The target was the bacterial crossover junction endodeoxyribonuclease RuvC.

Target sequence: MMRVLGIDPGSETTGWGVVEGDGRRYHLIEYGTVKAPARERFSARLLKISDGLEEIIARLQPDACSIEEAFYATNVKVALKLGQVRGVALLVAERAGVEIFEYSPRLVKQTVVGYGNAEKHQVQEMVRVLLNLREVPQPHDAADALALAICYFHHAGISQKVLAAEARVKPSPSVTATRRRIPR

Starting minibinder sequence: ESEIERMLRLVEEGKIEPSPGTEALIRRLAEYERAARSRGLTPEERREYRELMEIYEANKKENYFVLREAQ

In silico complex, binder last:
Amino acid sequence: MMRVLGIDPGSETTGWGVVEGDGRRYHLIEYGTVKAPARERFSARLLKISDGLEEIIARLQPDACSIEEAFYATNVKVALKLGQVRGVALLVAERAGVEIFEYSPRLVKQTVVGYGNAEKHQVQEMVRVLLNLREVPQPHDAADALALAICYFHHAGISQKVLAAEARVKPSPSVTATRRRIPR
Amino acid sequence: ESEIERMLRLVEEGKIEPSPGTEALIRRLAEYERAARSRGLTPEERREYRELMEIYEANKKENYFVLREAQ
Repeated sequence: MMRVLGIDPGSETTGWGVVEGDGRRYHLIEYGTVKAPARERFSARLLKISDGLEEIIARLQPDACSIEEAFYATNVKVALKLGQVRGVALLVAERAGVEIFEYSPRLVKQTVVGYGNAEKHQVQEMVRVLLNLREVPQPHDAADALALAICYFHHAGISQKVLAAEARVKPSPSVTATRRRIPR
Repeated sequence: ESEIERMLRLVEEGKIEPSPGTEALIRRLAEYERAARSRGLTPEERREYRELMEIYEANKKENYFVLREAQ
């Protein structure tokens, strides 16, 4: 059984979610947020995020952590703040000996919904479906974090399979069970 | 037999390997279709069926041909 912590970094609200399973079957353990009010100095907010994630890891004992891959945003100030929060999350996980995995927004959408251009609300609804829940996890930052944890169960084996096979063709994250053609 | 029921049969027979999201959609939609024929659906179930079918149709546009080839 693997226990995976998903983290959705946010400067005011950082979403987290823990899923446990054995590759094809997984279930929800717990989810929530770490809040760091915008009125506080940014350095103090980072400390709150660090302390919150450290507590979660100590209590729930995840084996791995899934976090969204860094990508460029059009707003530089927002991107820098999110980068700092992401850096805190990575440091906390690394210090705790938790193995870190990163997944792109497109791969998360492809995995959880079935196509890479899915809307965020579709990702959140499919998190509910995949975890067999009655309601979409709230706040949506937690649902987004759970989507990252789900990605671990569907992609860690693909990476290992490619490395073990010494594959001559790189695997495509978008190729799972379907291929696109014009309808007949 | 509906399209959803056919897709579920293909998944269970191992003839297609949809993404995790697509497989979950097929399974949940098939459950609702069976319930609709037997006991009927609650308003909440009808709303979920419509929502999930919308996601399935968007998914199908992106991936339709691979499912057909696996037959």

All structures and binding effects described here were computed; none came from measurement.

The first mutant carried Ser38→Ala in the binder's second helix, and its predicted interface was neither stronger nor weaker. Neither side chain made steady contact with the target, so removing the hydroxyl cost no interaction there, although the pose shifted. The starting design remained the template, the best design so far and the basis for the next mutant.

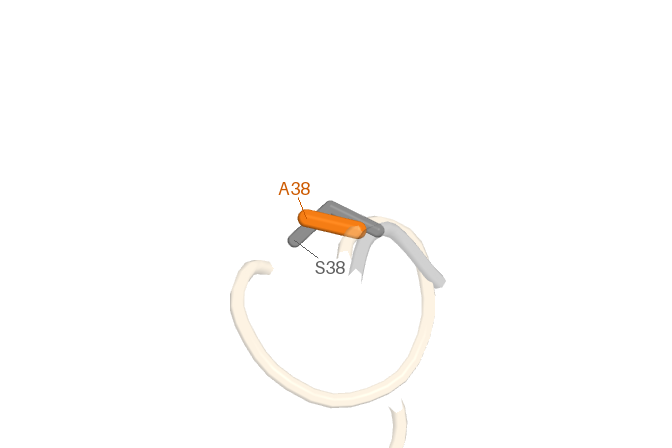
Ser38→Ala, with the old side chain gray and the new one orange; target residues, blue in these close-ups, are too distant to appear here. In every panel, a dashed line is a polar contact in that particular model; the text goes by what most predictions agree on, which may be fewer bonds.

Glu48→Val with Phe65→Leu sent predicted affinity sharply down. The binder's Glu48, in the third helix, had formed a salt bridge with target Arg128, while its loop residue Phe65 only grazed target Arg179 and Ile182. The mutant could not be placed reliably on the target and was dropped. Valine cannot pair with a positive charge, which made the missing salt bridge a plausible cause, though the pair was not separated.

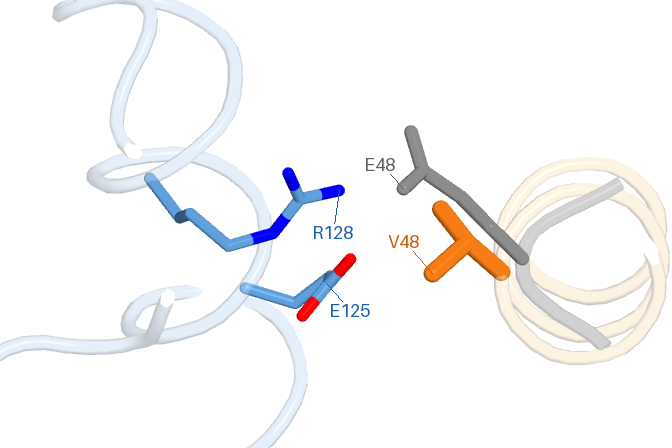
Glu48→Val beside target Glu125 and Arg128.

Glu48→Met with Asn63→Ser was expected to come out behind the template. Methionine replaced the salt bridge with faint contact to target Glu125 and Arg128. In the binder's loop, Asn63 had hydrogen-bonded to the backbone of target Gly114, which the shorter serine only brushed. The pose moved, and binder Pro20 lost its packing against target Thr111. Either missing polar interaction could have contributed, and neither substitution was kept.

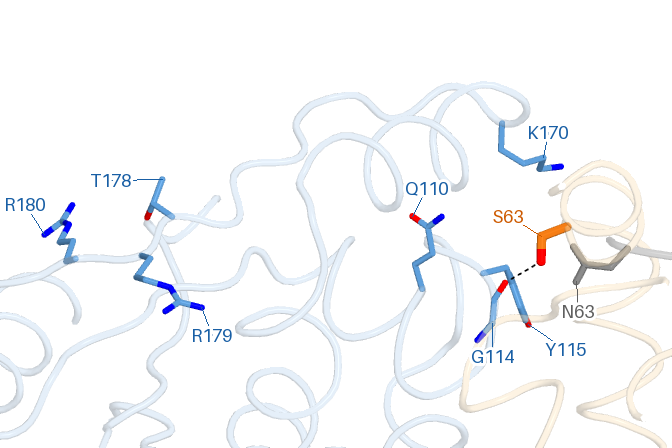
Asn63→Ser, with nearby target residues including Gln110, Gly114 and Tyr115.

After Phe65→Ile, the binder showed parity with the template in predicted affinity. The ring's light contact with target Arg179 and Ile182 disappeared as the pose shifted, so it had apparently contributed little. This also strengthened the suspicion that Glu48→Val had caused the earlier loss, although leucine itself was never tried alone at position 65. The template was unchanged.

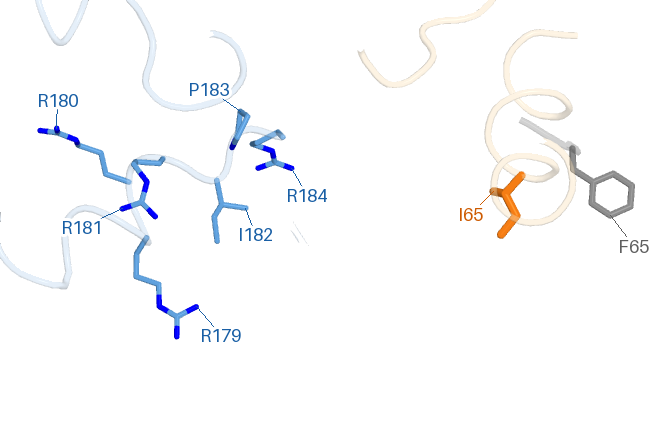
Phe65→Ile beside the target segment from Arg179 to Arg184.

Under Pro20→His and Leu25→Gln, the modelled interface became far weaker. Both positions lay in the binder's second helix, where Pro20 had rested against target Thr111 and His154, and Leu25 against target Met126. No dependable complex emerged, and the pair was discarded. Polar side chains may have been poor replacements for these hydrocarbon contacts, since burying a polar group is costly unless it finds a hydrogen-bond partner.

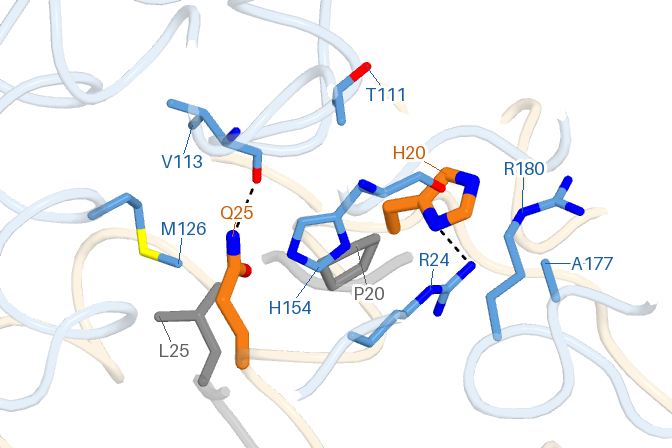
Pro20→His and Leu25→Gln, with target residues including Thr111, Met126 and His154.

With Glu69→Trp, predicted affinity stayed flat. Neither residue at this loop position near the binder's C-terminus engaged the target steadily, and even a large aromatic ring offers little without a surface to cover. Elsewhere, binder Ala24 lost its packing against target Leu130 with no evident net cost. The substitution was not retained.

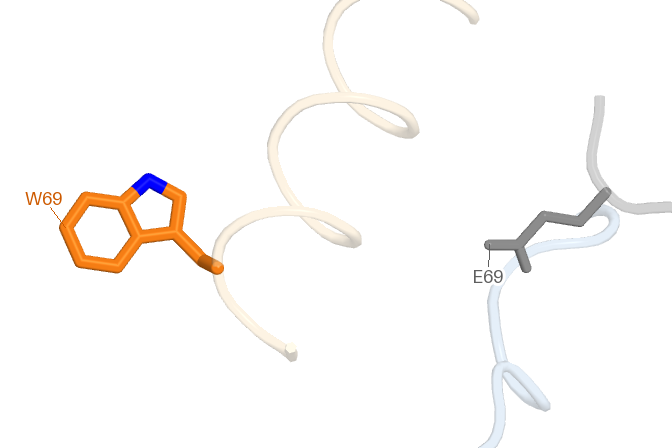
Glu69→Trp, with the old binder laid onto the new pose and no target residue near enough to draw.

Glu51→Met with Ile55→Val, both in the binder's third helix, was predicted to finish level with the template. Methionine preserved packing against target Glu125 while removing a close pairing of negative charges. Valine, like isoleucine, only skimmed target Val113, Gln122 and Met126. In the shifted pose, binder Ser19 gained a hydrogen bond to the backbone of target Gln110, but binder Arg28 lost its bond to target Asn132, and binder Leu52 its packing against target Val129. Gains and losses may have cancelled, and the template stood.

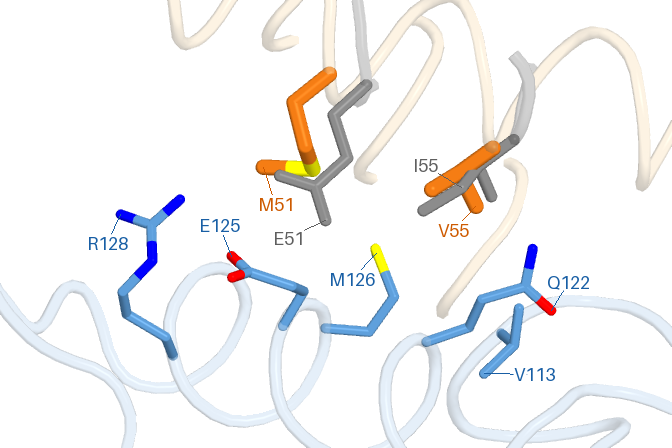
Glu51→Met and Ile55→Val, with target Val113, Gln122, Glu125, Met126 and Arg128.

After Glu1→Met, the binder showed a gain in predicted affinity. The pose shifted, but neither the old nor the new N-terminal residue held any steady contact with the target, so the contacts did not explain the improvement. This mutant became the template.

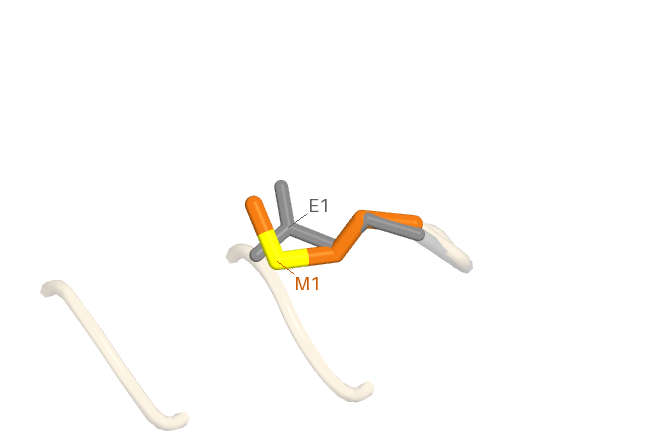
Glu1→Met, with the old binder laid onto the new pose and no target residue within drawing distance.

Under Glu62→Ile, the interface was predicted to become much weaker. Both side chains, at the end of the binder's third helix, packed against target Tyr115, so greater hydrophobicity brought no new partner. The pose changed, and binder Ile55 lost the packing it had against target Gln122 in this template. The branched isoleucine may have altered how the helix sat, though the contacts hardly accounted for so large a loss. Glu62 was kept.

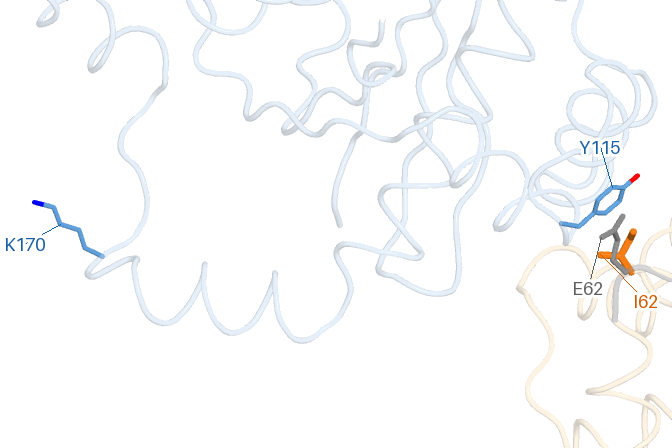
Glu62→Ile beside target Tyr115 and Lys170.

Thr22→Ala with Leu25→Ala moved predicted affinity up. In the binder's second helix, Thr22 had lightly touched target Val113 and Gly114, whereas alanine reached only Val113. At position 25, packing against target Met126 dwindled to slight contact. The binder settled differently, however: its Arg28 now packed against target Val129, its Ile55 against target Val113 and its Asn59 against target Tyr115, while its Glu62 left that tyrosine. Smaller, helix-favoring side chains may have let the neighbors fit more snugly. Both substitutions entered the template, with no way to divide the credit.

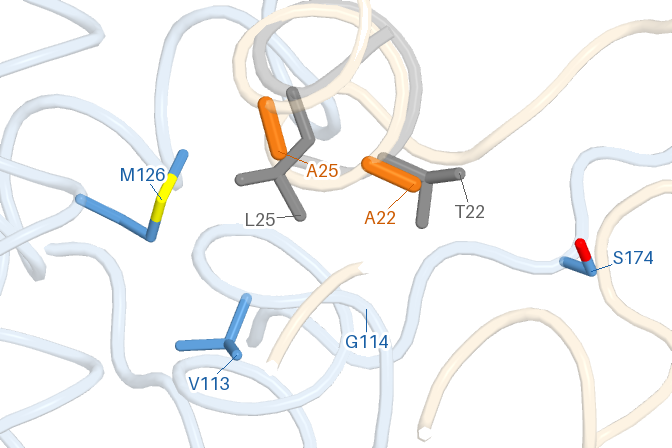
Thr22→Ala and Leu25→Ala, with target Val113, Gly114, Met126 and Ser174.

Glu51→Tyr with Ile55→Val was expected to fall far behind the template. The binder's Glu51 had by now acquired a hydrogen bond to target His121; tyrosine bonded instead to the backbone of target Gln122 and still lay against target Glu125. Ile55 had packed across target Val113, Gln122 and Met126, but the shorter valine retained only Met126. Binder Arg28 also lost its packing against target Val129. Valine had been tolerated alongside Met51, when Ile55 was only loosely engaged, so the cost may have reflected the newer fit, the tyrosine, or both. The pair was rejected.

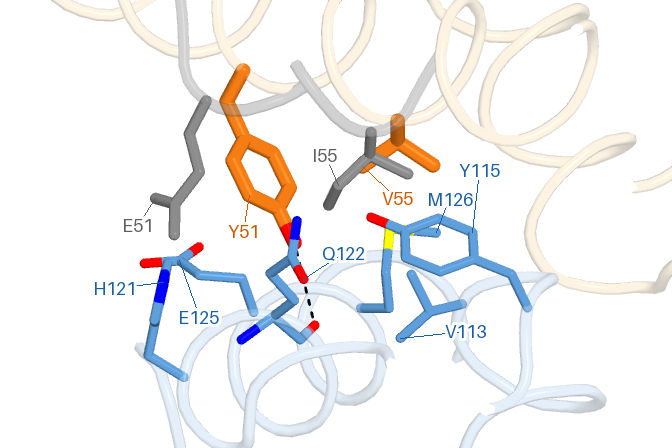
Glu51→Tyr and Ile55→Val, with target residues including Val113, His121, Gln122 and Met126.

After Pro20→Ile and Ile55→Met, the binder showed a loss in predicted affinity. Methionine kept the contacts of Ile55 and added target Glu125. Isoleucine at position 20 kept target His154 but lost target Thr111, and in the shifted pose binder Gly21 lost its backbone hydrogen bond to that threonine. The contacts pointed toward position 20, where proline's rigid ring may have positioned the neighboring backbone, but neither substitution was isolated. The template stayed as it was.

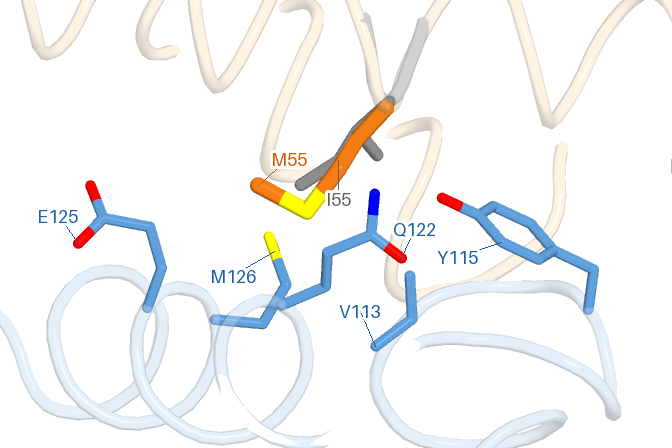
Ile55→Met, with the old binder laid onto the new pose, beside target Val113, Tyr115, Gln122, Glu125 and Met126.

Under Gly21→Tyr and Asn59→Asp, the computed interface became far weaker. The binder's Gly21 had bonded backbone to backbone with target Thr111. Its Asn59 had hydrogen-bonded to the backbone of target Val113 and packed against target Gly114 and Tyr115. The mutant had no trustworthy binding arrangement and was set aside. Tyrosine may have obstructed the close approach that glycine allows, while aspartate lacks the amide group with which asparagine can donate a hydrogen bond. Either might have sufficed.

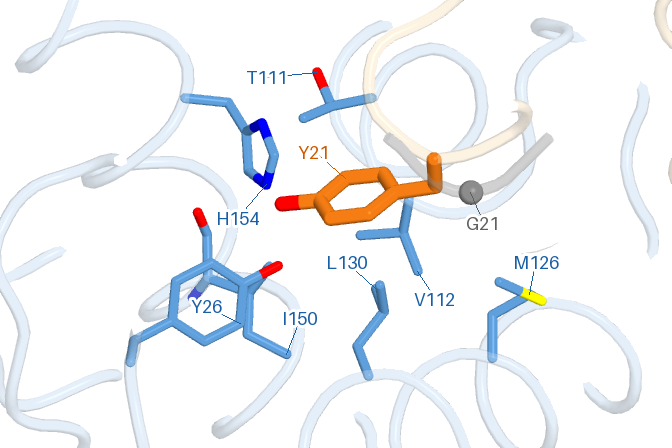
Gly21→Tyr, with target residues including Thr111, Val112, Leu130 and His154.

Glu51→Phe left predicted affinity essentially flat. The ring gave up the hydrogen bond to target His121, relieved the like-charge pairing with target Glu125, and packed against target Gln122, Glu125 and Met126. Meanwhile, binder Ala24, Arg28 and Ile55 lost their packing against target Leu130, Val129 and Met126, respectively. The result looked like an even trade, and suggested that aromatic bulk alone had not caused the loss with Tyr51 and Val55. Glu51 remained.

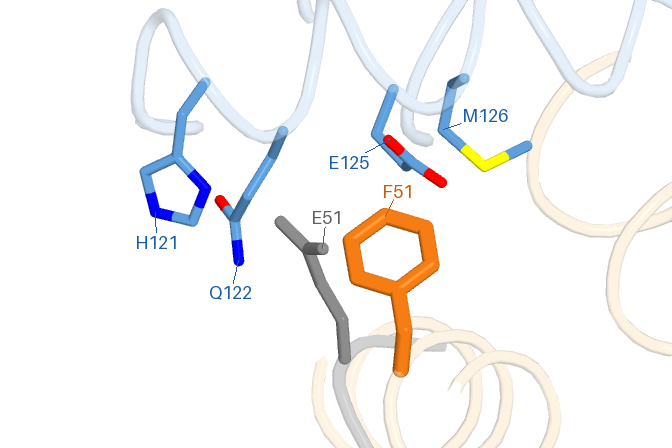
Glu51→Phe beside target His121, Gln122, Glu125 and Met126.

Gly21→Leu with Ala24→Leu was predicted to come out far behind the template. These small residues, a turn apart in the binder's second helix, had supplied the backbone bond to target Thr111 and the packing against target Leu130. With leucines there, no convincing complex was obtained, and the mutant was abandoned. Crowding was a reasonable inference, consistent with the Tyr21 mutant, although Gly21 was never replaced alone.

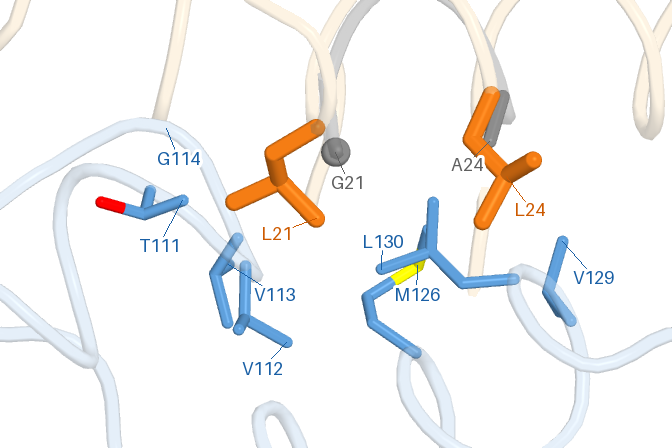
Gly21→Leu and Ala24→Leu, laid onto the earlier design's pose, with target residues including Thr111, Met126, Val129 and Leu130.

After Ala58→Thr and Tyr64→Asn, the binder showed a gain in predicted affinity. Threonine, in the third helix, packed against target Tyr115 as alanine had. In the binder's following loop, Tyr64 had only brushed target Gly114, whereas asparagine hydrogen-bonded to its backbone. A compact amide suits the accessible backbone of a glycine, so this bond offered a possible explanation, though threonine could also have contributed. Both substitutions joined the template.

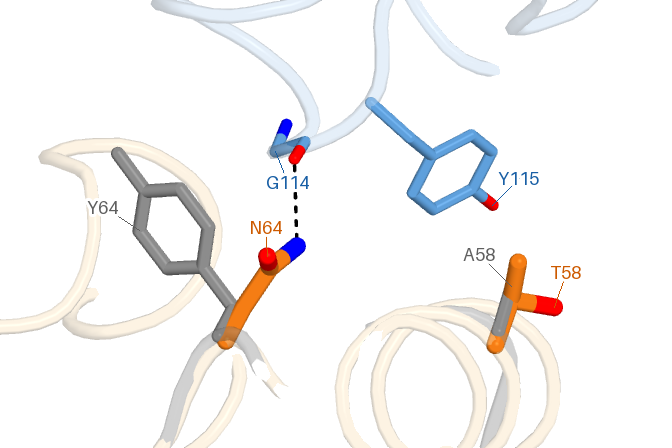
Ala58→Thr and Tyr64→Asn, with target Gly114 and Tyr115.

Under Glu51→Phe, now made on the updated template, the predicted interface was neither stronger nor weaker. The ring again exchanged the bond to target His121 for packing against target Gln122, Glu125 and Met126. Binder Ser19 gained packing against target Thr111, and binder Arg28 a hydrogen bond to the backbone of target Val129. Against that, binder Ala24, Ala25 and Leu52 lost their packing against target Leu130, Met126 and Val129, respectively. Contacts seemed once more to be redistributed without net benefit, and the template kept glutamate.

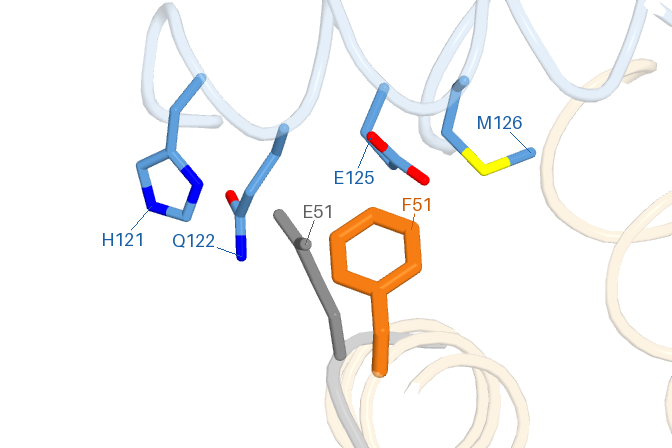
Glu51→Phe among target His121, Gln122, Glu125 and Met126.

With Glu13→Ala, predicted affinity held steady. This position in the binder's first helix made no lasting contact with the target as either residue, so removing the charge disturbed no direct interaction. The substitution was not carried forward.

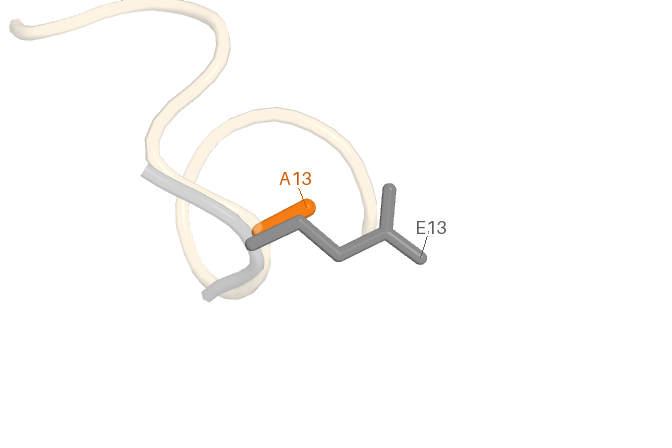
Glu13→Ala, with no target residue close enough to be drawn.

The best design overall therefore combined Glu1→Met, Thr22→Ala, Leu25→Ala, Ala58→Thr and Tyr64→Asn. It had a confidently modelled interface and was predicted to bind far better than the starting design.

Final sequence: MSEIERMLRLVEEGKIEPSPGAEAAIRRLAEYERAARSRGLTPEERREYRELMEIYETNKKENNFVLREAQ

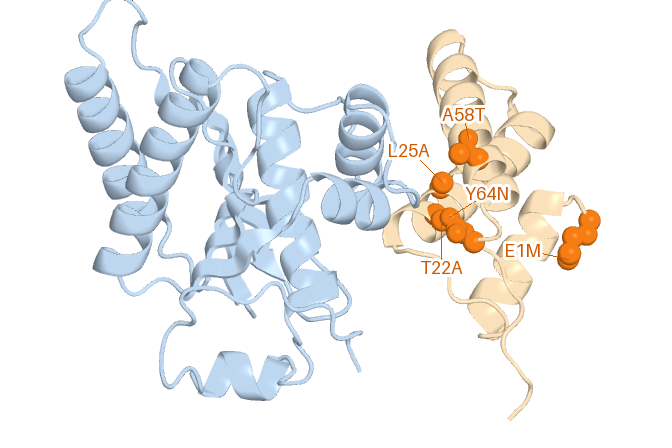
The whole final complex, with the target pale blue, the binder pale orange and the side chains that differ from the start as orange spheres.

Against this target, the predictions favored compact residues on the binder's second helix: Pro20 against target Thr111 and His154, Gly21 for the backbone bond to Thr111, Ala24 against target Leu130, and Ala25 against target Met126, accompanied by Ala22. Binder Arg28 added packing against target Val129 and a hydrogen bond to target Asn132.

On the binder's third helix, they favored the acidic Glu48 opposite target Arg128, hydrophobic Leu52 against target Val129, and Ile55 across target Val113, Gln122 and Met126. The target's Val113 to Tyr115 segment suited amide side chains, binder Asn59 and Asn64, that bonded to its backbone, with binder Thr58 resting against the tyrosine. Binder position 51 was more permissive, accepting glutamate or phenylalanine, and methionine in an earlier pairing.

The predictions argued against bulk at binder positions 21 and 24, replacing Pro20, removing the charge at 48, aspartate at 59, tyrosine at 51 together with valine at 55, and isoleucine at 62. Only the last of these was shown by a single substitution; the others were inferred from pairs. Changes away from the interface were generally neutral, apart from the unexplained predicted gain with Met1.